Substitutions in an antibody Fv against an SseB domain protein

The target was an SseB protein N-terminal domain-containing protein: MRREVIVPPALYLPLVSDPEGRGQLAVVQKLVDGRRGLLAYTALDRLADACGREQPWMLLMTSELDRIRQMQPFDVVAFDLDIPPQSRRGGRLG

The starting Fv, numbered sequentially along each chain: VH: QITLKESGPTLVKPTQTLTLTCTVSGFSVADFDLHWIRQPPGKALEWLGVINVLGITNYNAAFMSRLTITKDNSKNQVVLTMNNMDPVDTATYYCARSRFNQYTAAYWGQGTLVTVSS VL: DIQMTQSPSSLSASVGDRVTITCKASQDILDHLAWYQQKPGKAPKLLIYDASNRFTGVPDRFSGSGYGTDFTFTISSLQPEDIATYFCQQEFGSSYTFGQGTKLEIK

This is the structural model for those sequences.
């Protein structure tokens, strides 16, 4: 039985710079079950703990998730996913 | 512009360890997923593994006991190490780069043929 | 591991024909499927990603469709330069397995 997650009205999305010059992008990561997960955090301190204290981010209204999906396809939202420290660089992702 | 070049030995004896290096230009290995894929002569492509932007590796289960992929951001290289080579491992070995923030192999090197024989 | 079964293993068609190749996944892979073209002695070229999206520079006669387990690759009007072997690849599982390939020849 799949567990339903209560979705808050707004989410903190970590941002990375596109090396191809298209500006800032959300982070989509392949999950252990094979789905593409959009990284999203329910609180800024959770984002800082998971991604690093210097991680750039944006606040996104949950109603705007479909706009992100059109630009960066994902299958699910990965809430509050922890990131191993060795996968961070200078207090940020990537 | 974007280039990937596989280098290493072209002949390996059974039981030896293969080490192949993928040297890239036109991008940084830190920013993209990099794959290793091989193709035995006249046969289908076989995906070996990937190392993602976060340094996390996924390996084909059939090879994971003897397969290691690492990358060196300062040299702009990705390295494949494959232990205990066997004649059935004779193949052309490719490295390939994904699209940014995607995992599909979009840009491929020319490949290098590795022959495993006595 | 997820097995990919391509059909047919080979086919011959005339210039101008509509060509269809299928892949069936052993389990649901959503839209996590790519199609590649490989000419003899060359590295594969990506044609289609995420089941239906053409990669940059790919002619619009190439298209893909499908979701779940059944996927189709189509060349709407076969050209002489389309002689190649075509592979599908799933990118859902922990191993990104390829189909066995379909060799396409011109009559």
């Amino acid at each position: 039985m799949r567990r339903e997650v209560i979705v808050p009205p707004a989410l903190y999305l970590p941002l990375v710079s596109d090396p191809e010059g298209r500006g800032q992008l959300a982070v989509v990561q392949k999950l252990v079950d094979g789905r593409r997960g959009l990284l999203a955090y329910t609180a800024l301190d959770r984002l800082a703990d998971a991604c690093g204290r210097e991680q750039p981010w944006m606040l996104l209204m949950t109603s705007e998730l479909d706009r992100i999906r059109q630009m960066q396809p994902f299958d699910v939202v990965a809430f509050d996913l922890d990131i191993p420290p060795q996968s961070r660089r200078g207090g940020r992702l990537g | 512009q974007i280039t990937l070049k596989e280098s290493g030995p072209t002949l390996v004896k059974p039981t030896q360890t293969l080490t192949l290096t993928c040297t890239v230009s036109g991008f940084s290995v830190a920013d993209f997923d990099l794959h290793w894929i091989r193709q035995p002569p006249g046969k289908a492509l076989e995906w070996l593994g990937v190392i993602n932007v976060l340094g996390i590796t996924n390996y084909n289960a059939a090879f994971m006991s003897r397969l290691t992929i690492t990358k060196d951001n300062s040299k702009n290289q990705v390295v494949l190490t494959m232990n205990n080579m066997d004649p059935v491992d004779t193949a052309t070995y490719y490295c390939a780069r994904s699209r940014f923030n995607q995992y599909t192999a979009a840009y491929w090197g020319q490949g290098t043929l590795v022959t495993v024989s006595s | 591991d997820i097995q990919m079964t391509q059909s047919p293993s080979s086919l011959s068609a005339s210039v101008g024909d509509r060509v269809t190749i299928t892949c069936k996944a052993s389990q649901d892979i959503l839209d996590h499927l790519a199609w590649y073209q490989q000419k003899p002695g060359k590295a594969p070229k990506l044609l289609i990603y995420d089941a239906s999206n053409r990669f940059t520079g790919v002619p619009d006669r190439f298209s893909g469709s499908g979701y779940g387990t059944d996927f189709t690759f189509t060349i709407s009007s076969l050209q002489p330069e389309d002689i190649a072997t075509y592979f599908c690849q799933q990118e859902f599982g922990s191993s990104y397995t390829f189909g066995q390939g379909t060799k396409l020849e011109i009559k």

All structures and outcomes here were predicted by computation, and none was measured experimentally.

The first candidate was light-chain D50->E + G93->W. D50 formed a salt bridge with target R36, and the G93 backbone hydrogen-bonded to target K30. Relative to the parent sequence, here the starting Fv, predicted affinity was greatly lowered. No reliable binding geometry emerged. Tryptophan may have distorted a turn that needed glycine, but the substitutions were not separated.

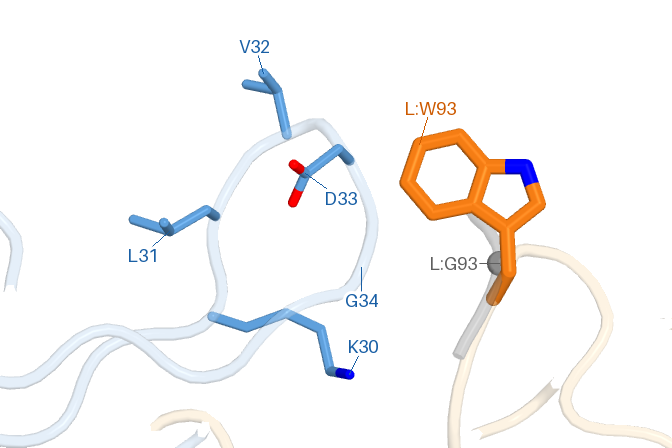
Light-chain G93->W with target K30, D33 and G34, showing the old side chain in gray, the new one in orange and target residues in blue. Dashes in these pictures mark polar contacts in a single prediction; the description keeps to bonds found in a majority of the models.

Heavy-chain R97->G + light-chain F92->L came next. R97 made a salt bridge with target E20, while F92 lay against target D33, G34 and R35 and bonded to K30 through its backbone. In predicted binding, this candidate underperformed the parent sequence by a wide margin. It could not be placed on the target with confidence. Losing either the charge pair or the aromatic ring could have been responsible.

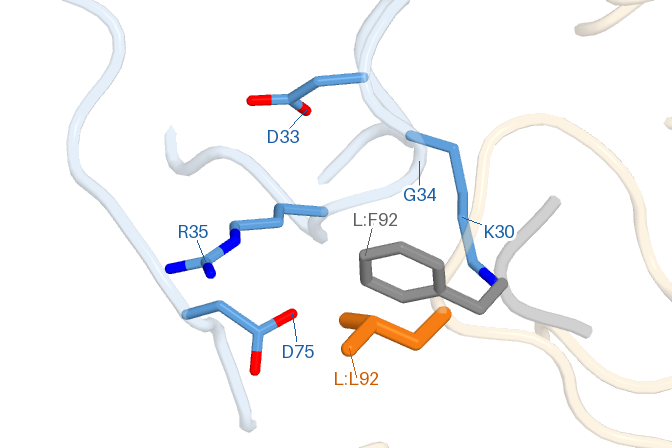
Light-chain F92->L with target K30, D33, G34 and R35.

Heavy-chain N101->Q lengthened a CDR-H3 residue that hydrogen-bonded to the backbone of target A26. Set against the parent sequence, its modelled binding was superior, and it became the new parent. Q101 kept the bond to target A26, reached the backbone of V28 and rested against V27. The extra methylene probably brought the amide within reach of this target strand.

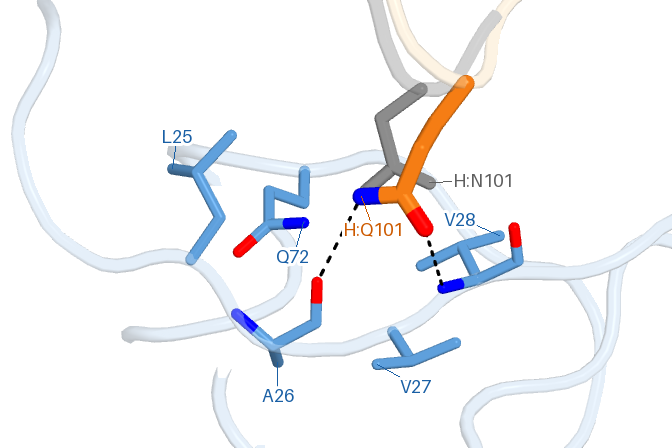
Heavy-chain N101->Q with target A26, V27 and V28.

Heavy-chain R99->K + Q101->G altered an arginine near the like-charged target R22 and the glutamine contacting target A26, V27 and V28. The complex was predicted to hold much less tightly than that of the parent sequence. Neither new residue kept a stable target contact. Lysine preserved the charge, so losing the glutamine side chain seemed the likelier cause, although it was not isolated.

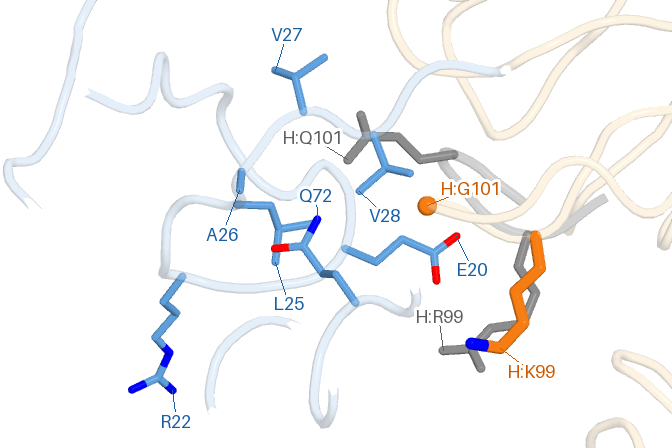
Heavy-chain R99->K + Q101->G with target R22, A26, V27 and V28.

Heavy-chain Q102->Y replaced a residue with no persistent target contact. Relative to the parent sequence, predicted affinity was neither appreciably raised nor lowered, and the parent was retained. Y102 lay against target P73, a ring-to-ring contact that apparently added little by itself.

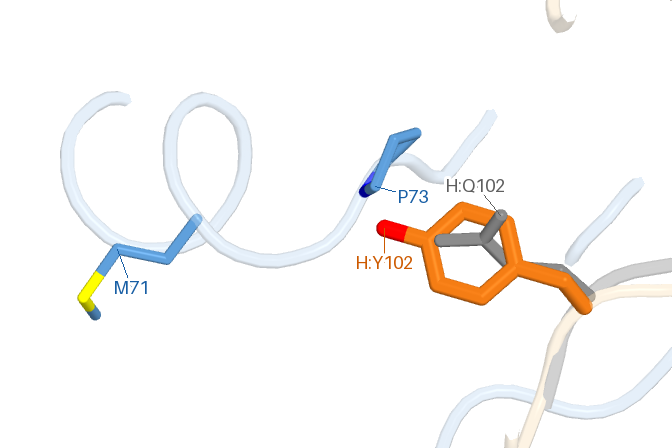
Heavy-chain Q102->Y with target M71 and P73.

Heavy-chain Q101->M + light-chain H32->E changed the glutamine bonded to target A26 and V28 and a histidine bonded to target R36 and D75. This candidate's computed binding fell far short of the parent sequence's. The Fv sat differently, with M101 against target V16, L25 and V27 and E32 in a salt bridge with target R36. These contacts probably could not replace the lost hydrogen bonds, and target D75 may have disfavored a nearby glutamate.

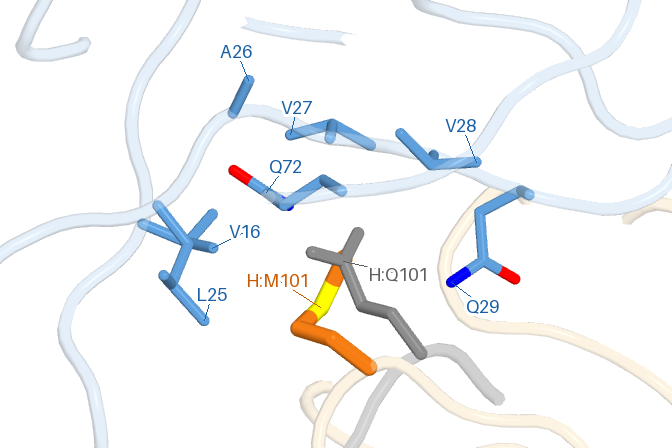
Heavy-chain Q101->M with target V16, L25, A26, V27 and V28.

In heavy-chain F100->L + light-chain L30->Y, the original phenylalanine covered target V16, D18, P19 and L25 and made a backbone hydrogen bond to E20. The original leucine touched target D75. Compared with the parent sequence, predicted binding was far inferior. L100 retained only target P19 and L25, and Y30 lay against target R35 instead of D75. Poorer coverage of the largely nonpolar patch plausibly contributed.

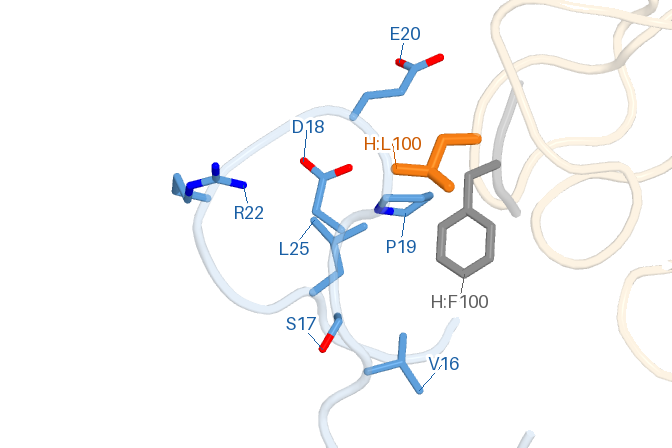
Heavy-chain F100->L with target V16, D18, P19 and L25.

Heavy-chain R99->Y + light-chain D50->E replaced the arginine near target R22 and lengthened the acid paired with target R36. The modelled complex held less tightly than that of the parent sequence. Y99 touched target E20, while E50 kept the salt bridge and also met target P73. These seemingly favorable contacts did not explain the loss.

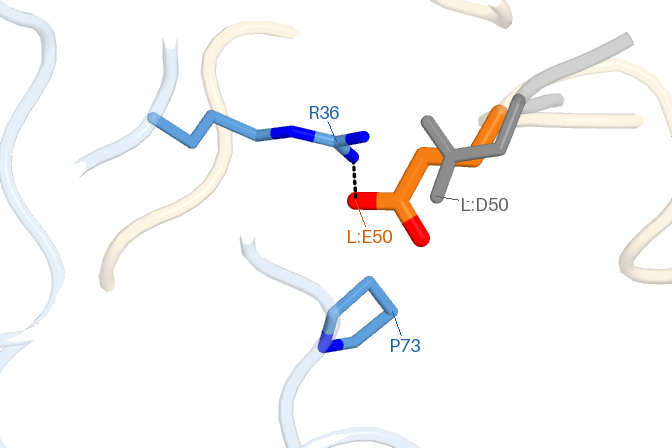
Light-chain D50->E with target R36 and P73.

Light-chain F92->Y added a hydroxyl to the residue that lay over target G34 and R35 and bonded through its backbone to K30. Predicted affinity was sharply lowered relative to the parent sequence. Y92 still met target G34 and R35, but the bond to K30 was gone. Accommodating the hydroxyl may have displaced the CDR-L3 backbone.

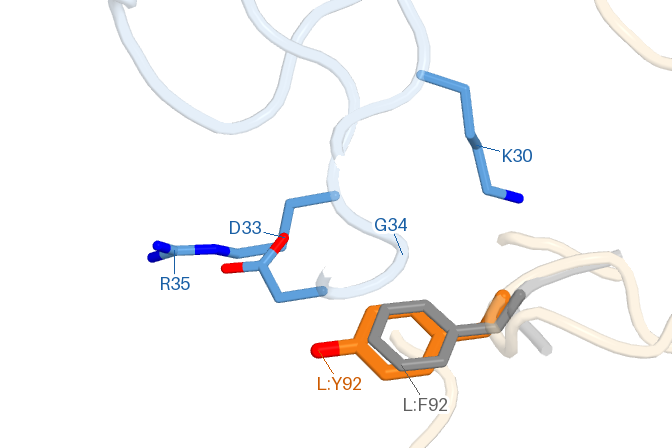
Light-chain F92->Y with target K30, G34 and R35.

Heavy-chain F100->W + Y103->S enlarged the ring on target V16, D18, P19 and L25 and removed a tyrosine that touched target K30 and R36 and bonded to the K30 backbone. The candidate was predicted to underperform the parent sequence in binding. W100 covered the same patch without the backbone bond to target E20, and S103 had no lasting contact. A new bond from heavy-chain Q102 to target R36 apparently did not offset these losses.

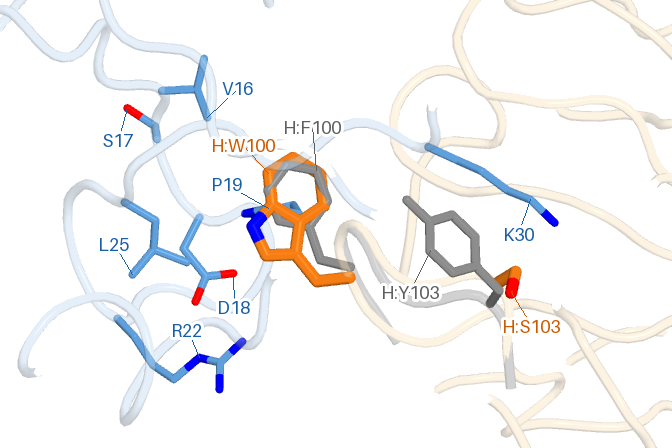
Heavy-chain F100->W + Y103->S with target V16, P19, L25 and K30.

Light-chain L30->P changed the CDR-L1 leucine resting against target D75. Set against the parent sequence, its computed binding was markedly inferior. P30 made no consistent target contact, and light-chain F92 lost its backbone bond to target K30. Proline restricts the backbone and may have reshaped its own loop enough to disturb neighboring CDR-L3.

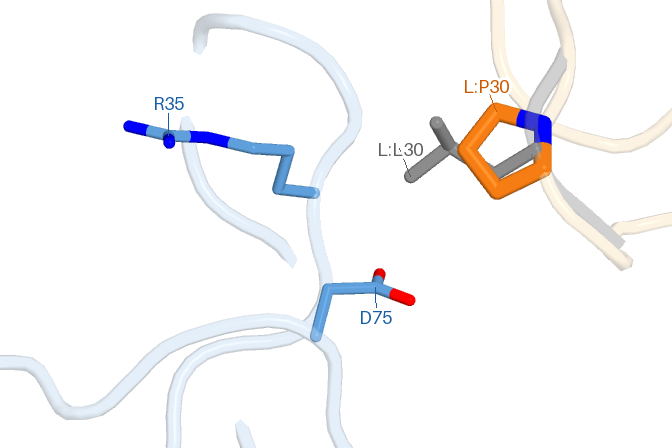
Light-chain L30->P with target R35 and D75.

Heavy-chain F100->R put a charged side chain in place of the ring covering target V16, D18, P19 and L25. The complex was expected to be less tight than that of the parent sequence. R100 only grazed target M71, and heavy-chain Q101 lost contact with target V27. Despite the nearby target acids D18 and E20, no salt bridge formed, suggesting that this site rewarded nonpolar coverage more than charge.

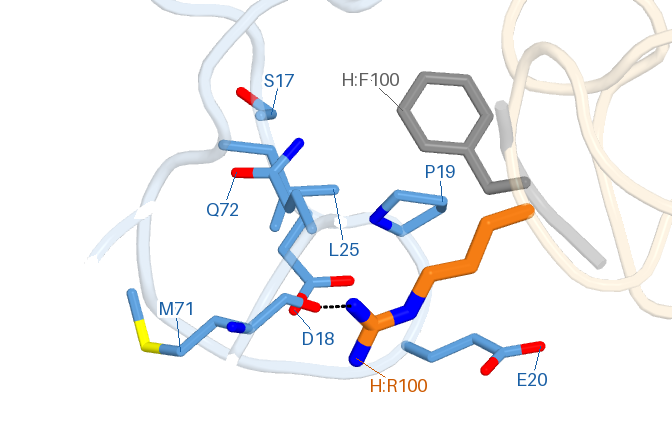
Heavy-chain F100->R with target D18, P19, E20, L25 and M71.

Light-chain F92->W enlarged the residue on target G34 and R35 whose backbone bonded to K30. Relative to the parent sequence, computed affinity was greatly lowered. No dependable arrangement of the complex was found, so new contacts could not be assigned. The indole was perhaps too bulky for a close fit against the target backbone.

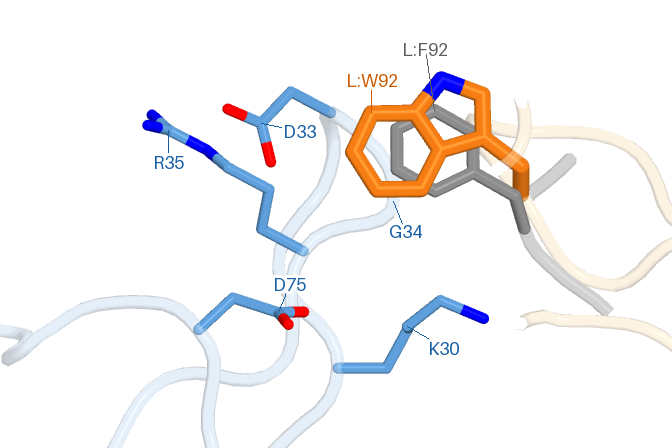
Light-chain F92->W with target K30, D33, G34 and R35.

Heavy-chain F100->I + light-chain F92->Y altered the rings on the target's V16, P19 and L25 patch and on its G34 and R35, respectively. In predicted binding, the candidate heavily underperformed the parent sequence. Its placement on the target was uncertain. Y92 had already been costly alone, so the effect of isoleucine could not be judged.

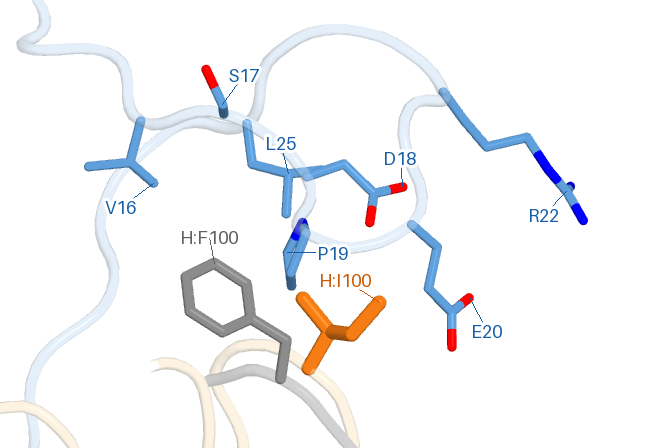
Heavy-chain F100->I with target V16, D18, P19 and L25.

Heavy-chain Q102->Y + light-chain E91->D changed a glutamine without a stable contact and a glutamate whose backbone bonded to target K30. Compared with the parent sequence, modelled binding was superior, and both substitutions were carried forward. Y102 only brushed target P73, and D91 kept the K30 bond. Because Q102->Y alone had made little difference, the shorter acid appeared to supply the gain, possibly in cooperation with Y102. The contacts gave no clear mechanism.

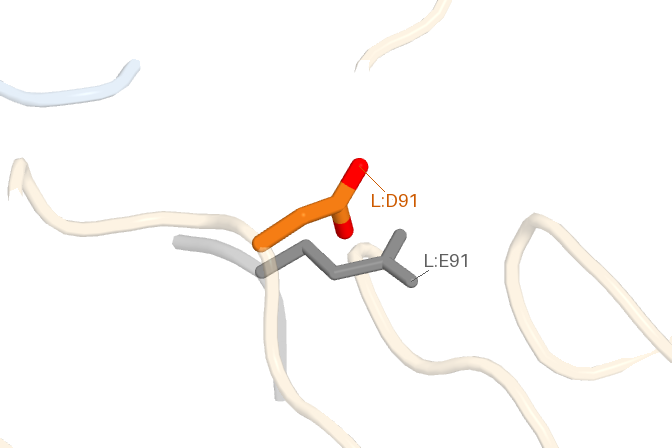
Light-chain E91->D, with no target residue near enough to be drawn.

Heavy-chain Q101->G + light-chain F92->Y removed the side chain contacting target A26, V27 and V28 and modified the ring on target G34 and R35. The complex was predicted to hold far less tightly than that of the parent sequence. The Fv shifted, and G101 scarcely reached target V28 and R36. Y92 kept its contacts, including the bond to target K30, but heavy-chain F100 lost target P19 and E20. Glycine may have loosened CDR-H3, although Y92 could also have contributed.

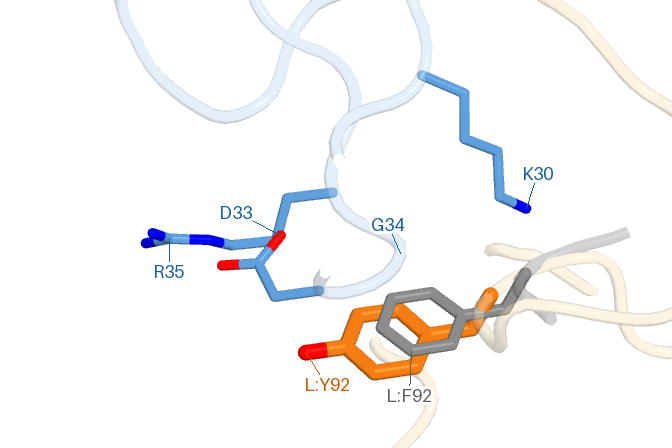
Light-chain F92->Y with target K30, D33, G34 and R35.

Heavy-chain D33->N + L54->T neutralized an acid with no regular target contact and replaced a leucine touching target S87. Predicted affinity was raised relative to the parent sequence, and this candidate became the parent. N33 still had no regular contact, and T54 stayed on target S87. Elsewhere, heavy-chain Q101 gained a bond to target Q72 and heavy-chain Y102 met target V28, while some polar contacts with target E20, K30 and R36 disappeared. Threonine may have suited the polar serine better, or the effect may have been indirect; neither substitution was tested alone.

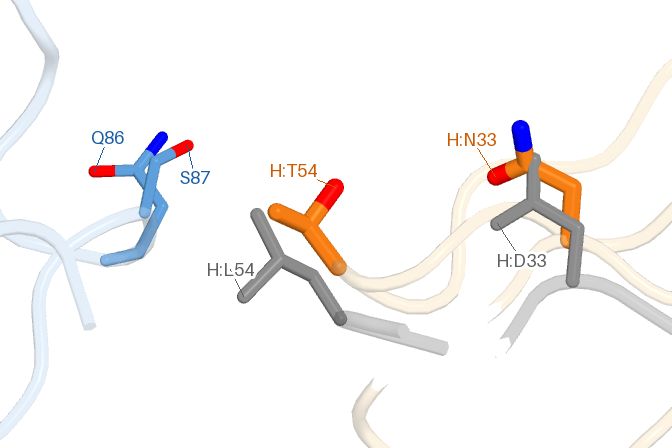
Heavy-chain D33->N + L54->T with target Q86 and S87.

Light-chain H32->E + F92->W replaced the histidine that touched target R36 and bonded to D75, along with the ring on target G34 and R35. The candidate's computed binding lagged far behind the parent sequence's. The Fv moved, E32 made only glancing contact with target R36, and W92 retained just its backbone bond to target K30. Tryptophan had been damaging alone and could have accounted for much of the loss.

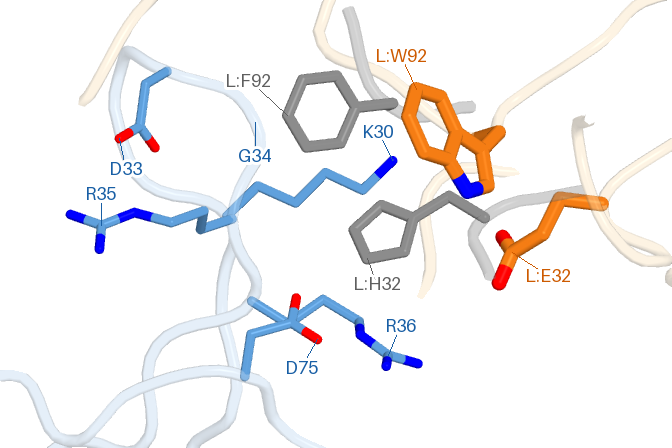
Light-chain H32->E + F92->W with target K30, G34, R35, R36 and D75.

The best design overall carried heavy-chain D33->N + L54->T + N101->Q + Q102->Y and light-chain E91->D. It was predicted to bind far better than the starting Fv, with a confidently modelled interface.

Its sequence was: VH: QITLKESGPTLVKPTQTLTLTCTVSGFSVADFNLHWIRQPPGKALEWLGVINVTGITNYNAAFMSRLTITKDNSKNQVVLTMNNMDPVDTATYYCARSRFQYYTAAYWGQGTLVTVSS VL: DIQMTQSPSSLSASVGDRVTITCKASQDILDHLAWYQQKPGKAPKLLIYDASNRFTGVPDRFSGSGYGTDFTFTISSLQPEDIATYFCQQDFGSSYTFGQGTKLEIK

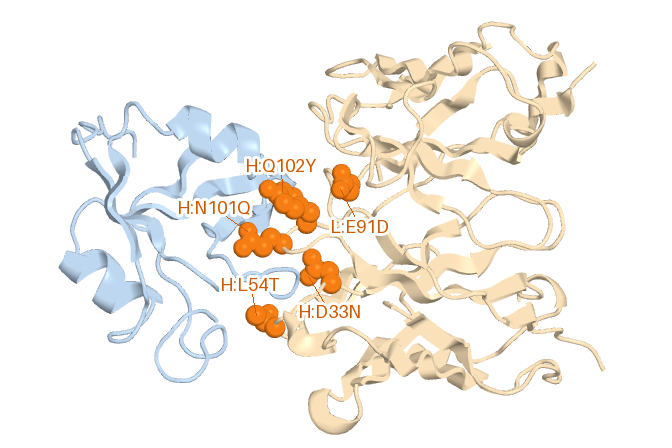
The whole final complex, with the target in pale blue, the binder in pale orange and side chains that differ from the start as orange spheres.

On the heavy chain, the predictions favored phenylalanine at 100, covering target V16, P19 and L25, and glutamine at 101, long enough to bond to the backbone of target A26 and V28 and to Q72. Around these, heavy-chain R97 paired with target E20, heavy-chain Y103 lay against target K30, and heavy-chain Y102 met target V28, R36 and P73. Heavy-chain N33 and T54 were favored as a pair.

On the light chain, the predictions favored aspartates at 50 and 91, both paired with target R36 in the final model, with leucine at 30 and histidine at 32 contacting target D75. The backbone of light-chain residues 91 to 93 held target K30, and phenylalanine at 92 fitted over target G34 and R35.

The clearest things to avoid, each predicted to weaken binding alone, were tyrosine or tryptophan at light-chain 92, proline at light-chain 30 and arginine at heavy-chain 100. Glycine or methionine at heavy-chain 101, other nonpolar residues at heavy-chain 100 and glutamate at light-chain 32 or 50 appeared only in losing pairs, so the evidence against them was less direct. Overall, the predictions favored keeping both phenylalanine anchors intact and making small adjustments to the length and polarity of the side chains around them.